# Mutating a helical minibinder against an actinomycete nitroreductase

The target, a nitroreductase from Actinomycetes: MNPLRPVAVRIGALPWLPRYSQPIIAVDKTIQRATRGKVTLLAIAGLPSLVLTVKGRKSGVPRSTPLLCVPHDGGWLVVGSNWGHPKAPSWAINLRAADQAQVLYDGHEHAVSVRIAEGDERARLWQVLLQTWPNYALYAKRTDRVLPVFVLTSLES

The starting design, a 67-residue minibinder: MLSEAEKALIELKEQKKELKELYDKWAKEHPEPNDDEDEISDEFDRMIFAMDVGINALEKEVEKEKQ

Folding the sequences together gives this model.
């Protein structure tokens, strides 16, 4: 088990979330009930993850986001799926605008270059991604947008 | 006669449906999100991902119980 896996990825560990309007508070309560705490521990264990840091596209301010990843060829794959919603996740919009980002994986920080897989490469990597998270196939069916497959490669060891 | 895993699975799927509906309403209210709203948007994504991991684990447990 990765000892540096973000323990703060639980719903209740996001202290700024309750600061929003009454609908946000209602969502927070619903999520706490939905997870029952047990799902959080079970859900995160055993899947590879990283913390991505990339500058906000408008502000230039770095933002950090824990993500499912697939280690691949000495780098990492991440997918901007937003569970198949028509809107891309905000981190993916920022990452698409970035030349570089930072990855915290297995307790170590890496500066990475950012590339979007296309064509035959994307098709091959998609199969690799489905082996780790089959739900990507369900997400792709829900939307007309092509879910971006980001290839993150360490800039220097 | 539903096992504990089957009951949990049904409940988690219903809660995920409710969360997706809440996100849809929230996203309509914030069509051009600022940095703080981007954080909230990505929290919905992380929460739904966590629910899908839990659902997948429960589906495996239910399938195992039927063998």

The binder's second helix supplies most of the starting interface. Its acidic beginning meets the target's Arg57, Ser59, Arg63 and the Ser90–Trp91 backbone, while its later turns lie across the target's Pro66, Leu68 and Trp133. The first helix reaches the target's Trp83 and His85.

All structures and binding outcomes here are computed, and none has been tested experimentally. Each design is compared with the template, the best design up to that point.

## 1. Positions 11, 38 and 45

The first design has tyrosine in place of Glu11, glutamate in place of Asp38 and asparagine in place of Asp45. Glu11 has no lasting contact, Asp38 binds the target's Arg57 and Ser90, and Asp45 rests against its Asn82. The design ranks far worse. The model cannot place it reliably, so contacts offer no explanation.

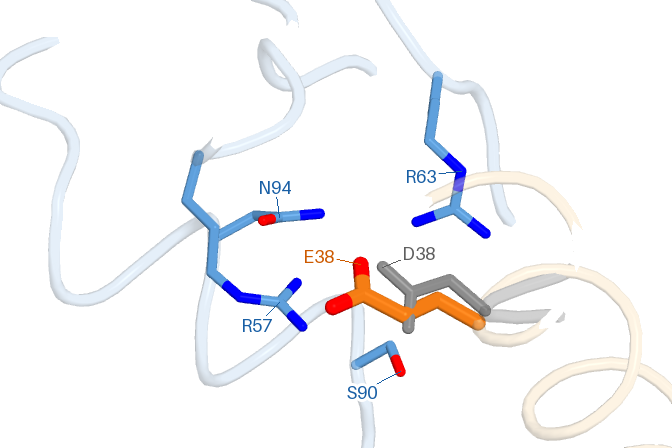
Glutamate in place of Asp38, overlaid on the template's pose near Arg57, Arg63 and Ser90, with the old side chain gray, the new one orange and target residues blue. The close-ups each come from a single predicted structure, whose polar contacts are dashed; the text goes by what most predictions agree on, which may be fewer bonds.

## 2. Position 26

Phenylalanine goes in place of Trp26, a first-helix residue with no persistent target contact. This design is predicted to bind worse. The new ring finds the target's Tyr20 and the binder shifts, gaining other contacts that do not explain the decline.

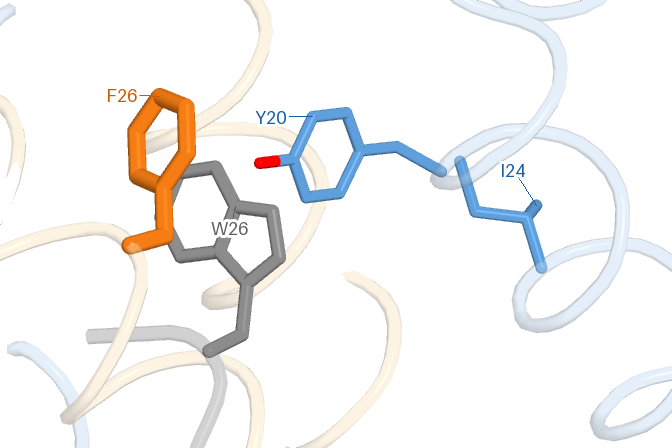
Phenylalanine in place of Trp26, with the target's Tyr20 and Ile24.

## 3. Positions 36, 42 and 49

Here we have serine in place of Asp36, asparagine in place of Asp42 and leucine in place of Phe49. Asp36 holds nothing steadily, Asp42 links the target's Arg63 and Ser90–Trp91 backbone, and Phe49 covers its Leu68 and Trp133. A much weaker binder is expected. No dependable pose emerges, perhaps because a salt bridge and an aromatic contact disappear together.

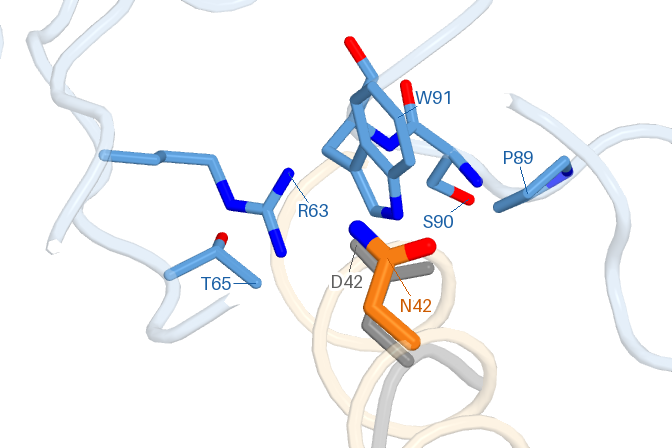
Asparagine in place of Asp42, overlaid on the template's pose near the target's Arg63, Ser90 and Trp91.

## 4. Positions 19, 41 and 46

This design carries serine in place of Leu19, aspartate in place of Ser41 and tryptophan in place of Arg46. Leu19 has no regular partner, Ser41 grazes the target's Ser90, and Arg46 leans on its Pro66. It is predicted to bind better and becomes the template, carrying all three mutations forward.

In a shifted pose, Asp41 pairs with the target's Lys87 and hydrogen-bonds to its Ser90. Trp46 spreads over the target's Ile24, Pro66 and Leu67 and bonds to its Tyr20 backbone, while Ser19 stays uninvolved. An acid beside basic residues and an indole on nonpolar surface both make sense, but their contributions cannot be separated.

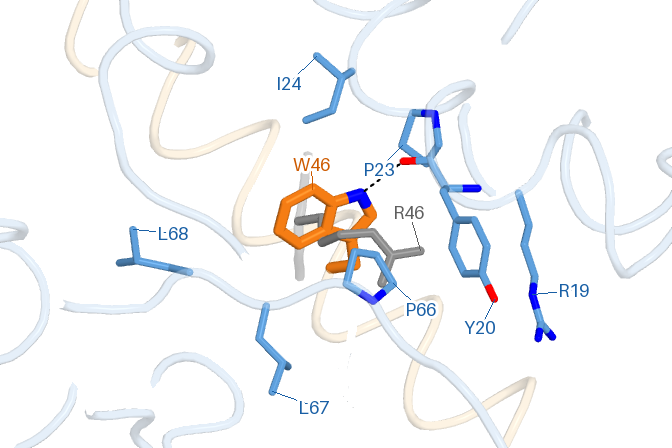
Tryptophan in place of Arg46, with the target's Tyr20, Ile24, Pro66 and Leu67.

## 5. Positions 48, 50 and 56

Next come alanine in place of Ile48, threonine in place of Ala50 and serine in place of Asn56. The originals contact the target's Trp83, Ile24 and Asn135, respectively. The design ranks worse. Ala48 still reaches Trp83, Thr50 only brushes the target's Leu41, and Ser56 loses the hydrogen bond. Shorter side chains at 48 and 56 may loosen this stretch.

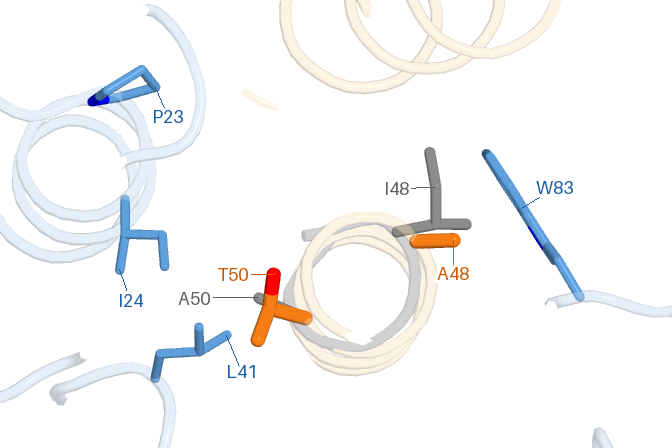
Threonine in place of Ala50 and alanine in place of Ile48, with the target's Ile24, Leu41 and Trp83.

## 6. Positions 35, 42 and 49

The mutations are glutamate in place of Asp35, glutamine in place of Asp42 and tyrosine in place of Phe49. Asp35 nestles into the target's Gly56–Ser59 loop, pairing with Arg57; Asp42 holds its Ser90–Trp91 backbone, and Phe49 its Leu68 and Trp133. By the model, binding is far less likely. Glu35 switches its salt bridge to Arg63 and Tyr49 keeps both partners, but Gln42 gives up the backbone bonds, a plausible cost.

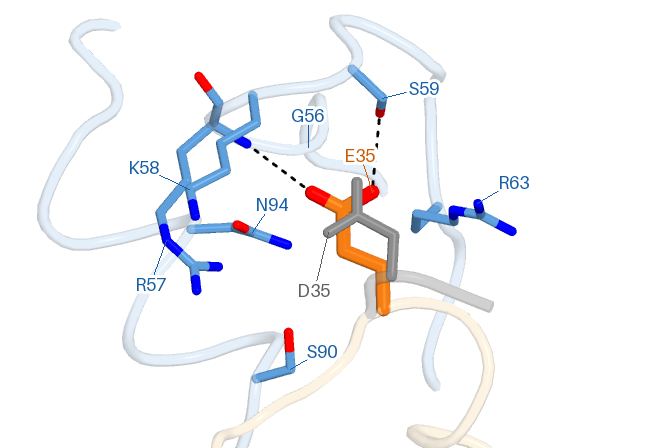
Glutamate in place of Asp35, with the target's Gly56–Ser59 loop and Arg63.

## 7. Positions 5, 42 and 48

Now the binder has glutamine in place of Ala5, histidine in place of Asp42 and phenylalanine in place of Ile48. Ala5 skims the target's Ala34 and Thr35, Asp42 bonds to its Ser90–Trp91 backbone, and Ile48 meets its Trp83. Predicted binding is far worse. Gln5 remains peripheral and Phe48 keeps Trp83, while His42 merely lies against the target's Arg63. The lost backbone bonds are again a suspect.

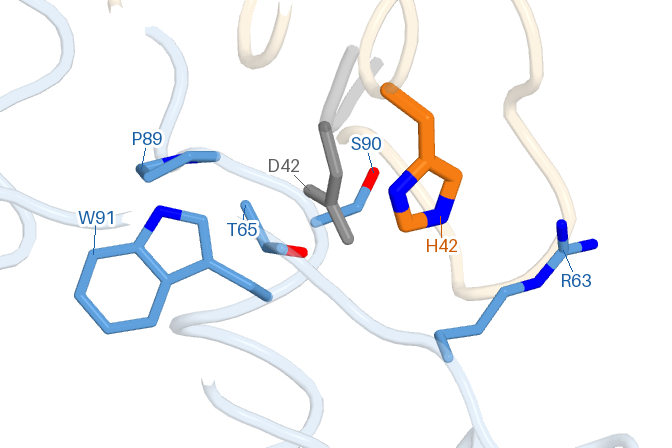
Histidine in place of Asp42, with the target's Arg63, Ser90 and Trp91.

## 8. Position 35

Valine goes in place of Asp35, whose carboxylate binds the target's Arg57, Lys58 and Ser59. The design is expected to be a weaker binder. Val35 moves over to the target's Ser90, Ile93 and Asn94, and the binder's Asp38 also loses Arg57. Nonpolar contact apparently cannot replace the aspartate's fit to this loop.

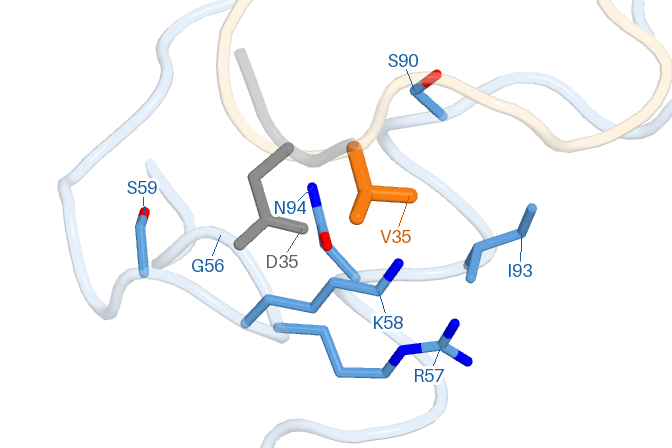
Valine in place of Asp35, with the target's Arg57, Ser59, Ile93 and Asn94.

## 9. Position 49

The sole mutation is tryptophan in place of Phe49, which sits against the target's Leu68 and Trp133. It ranks worse. The indole keeps both and adds the target's Ile44 and Leu47, but the binder's Trp46 loses its hydrogen bond and Ala50 its contact. The extra bulk probably disturbs its neighbors.

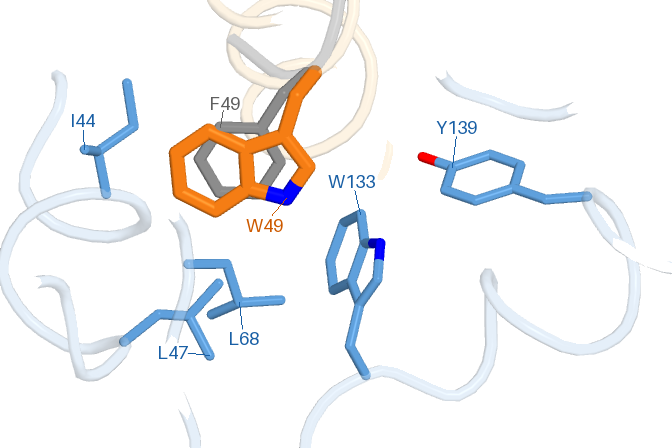
Tryptophan in place of Phe49, with the target's Ile44, Leu47, Leu68 and Trp133.

## 10. Positions 35, 45 and 50

This design combines asparagine in place of Asp35, valine in place of Asp45 and tyrosine in place of Ala50. Asp35 grips the target's Gly56–Ser59 loop, Asp45 contacts its Pro89 and bonds to Trp91, and Ala50 touches its Ile24. The combination is predicted to bind far worse. Tyr50 finds the target's Asp28 and Leu41, but Asn35 and Val45 make only glancing contacts. Removing two acidic anchors likely outweighs that gain.

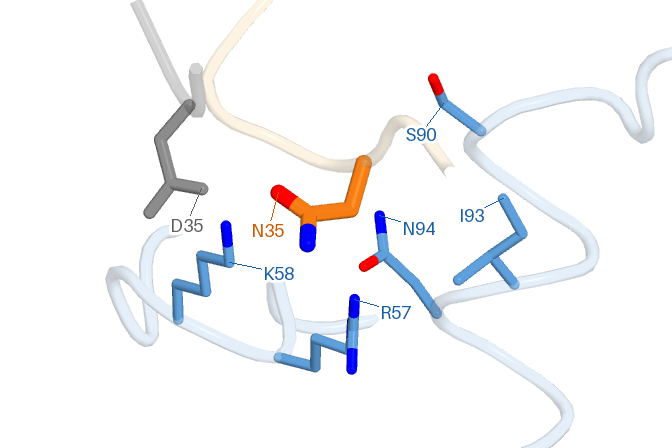
Asparagine in place of Asp35, with the old binder overlaid on the new pose near the target's Arg57 and Lys58.

## 11. Positions 18, 22 and 23

The first helix receives tryptophan in place of Glu18, isoleucine in place of Leu22 and asparagine in place of Tyr23. Only Tyr23 is consistently engaged, bonding to the target's Asn82 and lying against Trp83 and His85. The design ranks far worse. Its placement is uncertain, and losing the tyrosine ring is one possible cause.

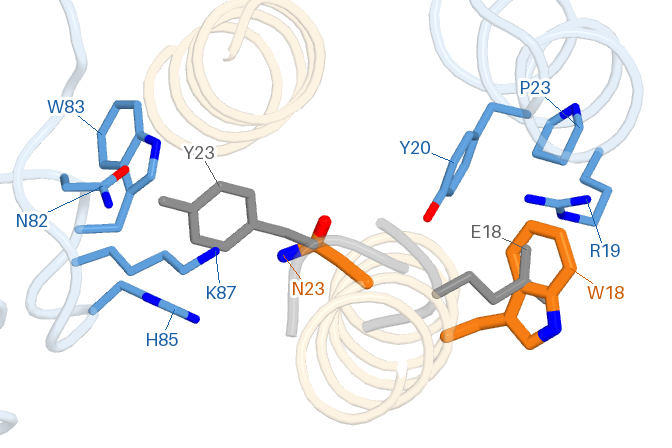
Asparagine in place of Tyr23 and tryptophan in place of Glu18, with the target's Asn82, Trp83 and His85.

## 12. Positions 48, 50 and 57

Here there is alanine in place of Ile48, isoleucine in place of Ala50 and asparagine in place of Ala57. The originals touch the target's Trp83, Ile24 and, lightly, Val39. The model makes this design less likely to bind. Ile50 meets the target's Leu41, Asn57 finds no partner, and Ala48 keeps Trp83, though the binder's Tyr23 loses it. Design 5 shows the same loss, so Ile48 may help organize this patch.

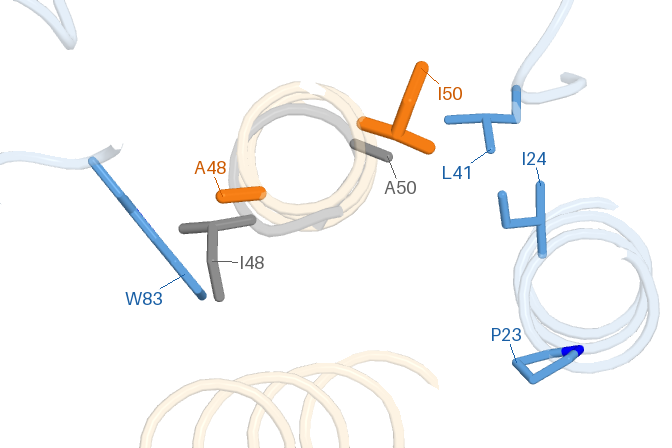
Isoleucine in place of Ala50 and alanine in place of Ile48, with the target's Ile24, Leu41 and Trp83.

## 13. Positions 18, 23 and 39

This one has methionine in place of Glu18, asparagine in place of Tyr23 and alanine in place of Glu39. Glu18 is unengaged, Tyr23 contacts the target's Asn82, Trp83 and His85, and Glu39 pairs with its Arg19. A far weaker binder is expected. As in design 11, no trustworthy pose results, which points toward their shared mutation at 23 without isolating it.

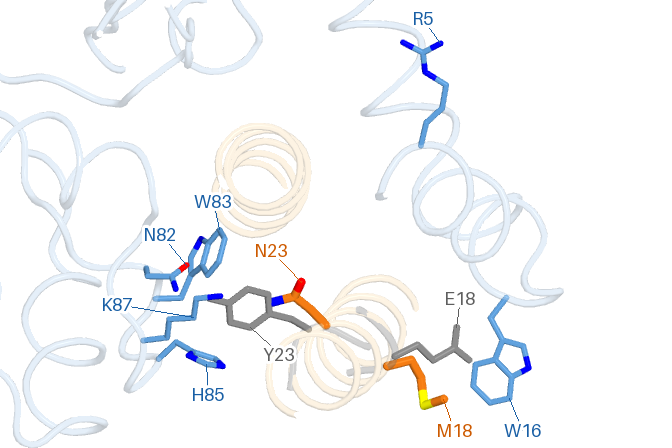
Asparagine in place of Tyr23 and methionine in place of Glu18, with the target's Asn82, Trp83 and His85.

## 14. Position 38

Glutamate goes in place of Asp38, which pairs with the target's Arg57, lies against Arg63 and bonds to Ser90 and Asn94. The design ranks better and becomes the template.

Glu38 forms salt bridges with both arginines, probably thanks to its extra methylene. As the pose shifts, the binder's Asp42 also pairs with Arg63, although Pro33 and Asp35 give up some contacts. The same mutation appears in design 1, where its companions or the earlier template presumably mask the benefit.

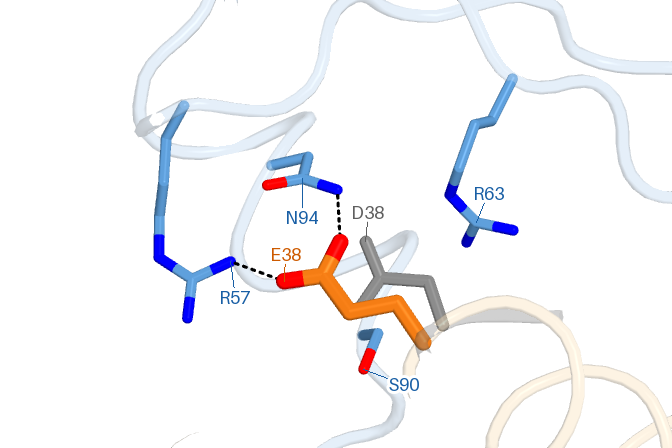
Glutamate in place of Asp38, with the target's Arg57, Arg63, Ser90 and Asn94.

## 15. Position 49

The mutation is arginine in place of Phe49, the ring against the target's Leu68 and Trp133. It is predicted to bind far worse. Arg49 only skims those residues and the target's Tyr139. A flexible, charged side chain seems poorly suited to this hydrophobic patch.

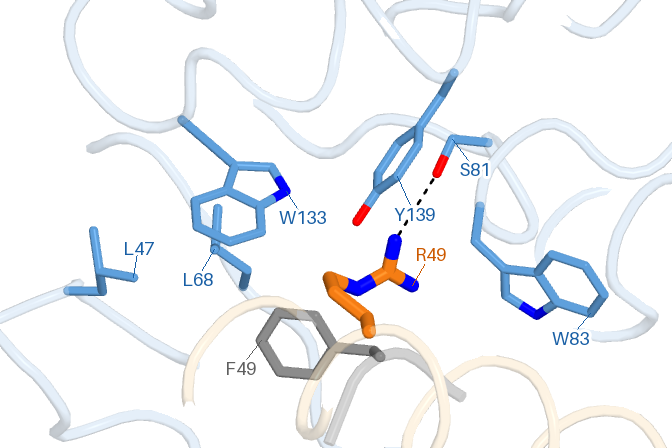
Arginine in place of Phe49, with the target's Leu68, Trp133 and Tyr139.

## 16. Positions 11, 45 and 47

The design takes tyrosine in place of Glu11, asparagine in place of Asp45 and alanine in place of Met47. Glu11 is free, Asp45 contacts the target's Asn82, Pro89 and Trp91, and Met47 grazes its Leu4. It ranks worse. Tyr11 and Ala47 contribute little contact, and Asn45 remains well bonded. Farther along, the binder's Asp52 leaves the target's Trp133 and Asn56 releases Asn135, but the responsible mutation is unclear.

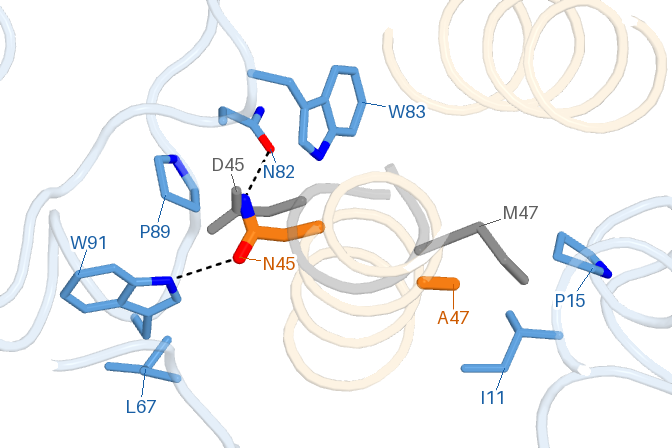
Asparagine in place of Asp45 and alanine in place of Met47, with the target's Asn82, Trp83, Pro89 and Trp91.

## 17. Positions 22, 40 and 42

Here the binder has phenylalanine in place of both Leu22 and Ile40, and asparagine in place of Asp42. Leu22 touches the target's Pro3, Ile40 its Asn2, and Asp42 its Arg63, Ser90 and Trp91. The model expects a weaker binder. Phe22 disengages, Phe40 turns to the target's Tyr20, and Asn42 keeps only Trp91. Losing the charge at 42 may be part of the cost.

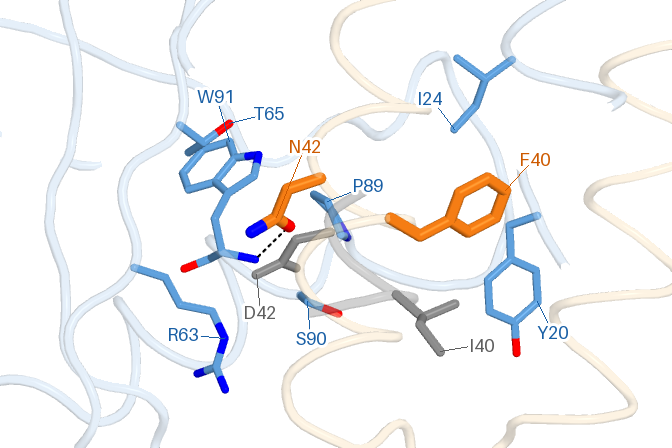
Asparagine in place of Asp42 and phenylalanine in place of Ile40, with the target's Tyr20, Arg63, Ser90 and Trp91.

## The final design and what the target wants

The best overall is design 14: MLSEAEKALIELKEQKKESKELYDKWAKEHPEPNDDEEEIDDEFDWMIFAMDVGINALEKEVEKEKQ

It carries Ser19, Glu38, Asp41 and Trp46, ranks far better than the start and has a confidently modeled interface.

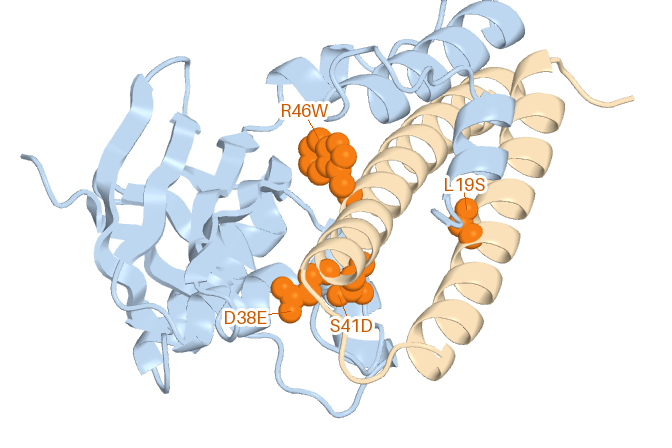
The final complex, with the target pale blue, the binder pale orange and the side chains that differ from the start as orange spheres.

The predictions favor an acidic beginning to the binder's second helix. Glu38 spans the target's Arg57 and Arg63, Asp35 bonds to its Ser59, and Asp41, Asp42 and Asp45 engage its surface around Ser90 and Trp91. Length seems to matter as well as charge: the longer acid is preferred at 38, whereas every design replacing Asp35 or Asp42 ranks lower, usually with other mutations present.

Farther along, the predictions favor well-fitted hydrophobic side chains: Trp46 on the target's Pro66 and Leu67, Ile48 on its Trp83, and Phe49 on its Leu68 and Trp133. The binder's Asp52 and Asn56 add hydrogen bonds to the target's Tyr139 and Asn135. On the first helix, the model supports keeping Trp26 and probably Tyr23.

They weigh against neutralizing the acidic cluster, removing the ring at 23, and putting extra bulk or positive charge at 49. New contacts alone are a poor guide, since they often come at the expense of existing ones.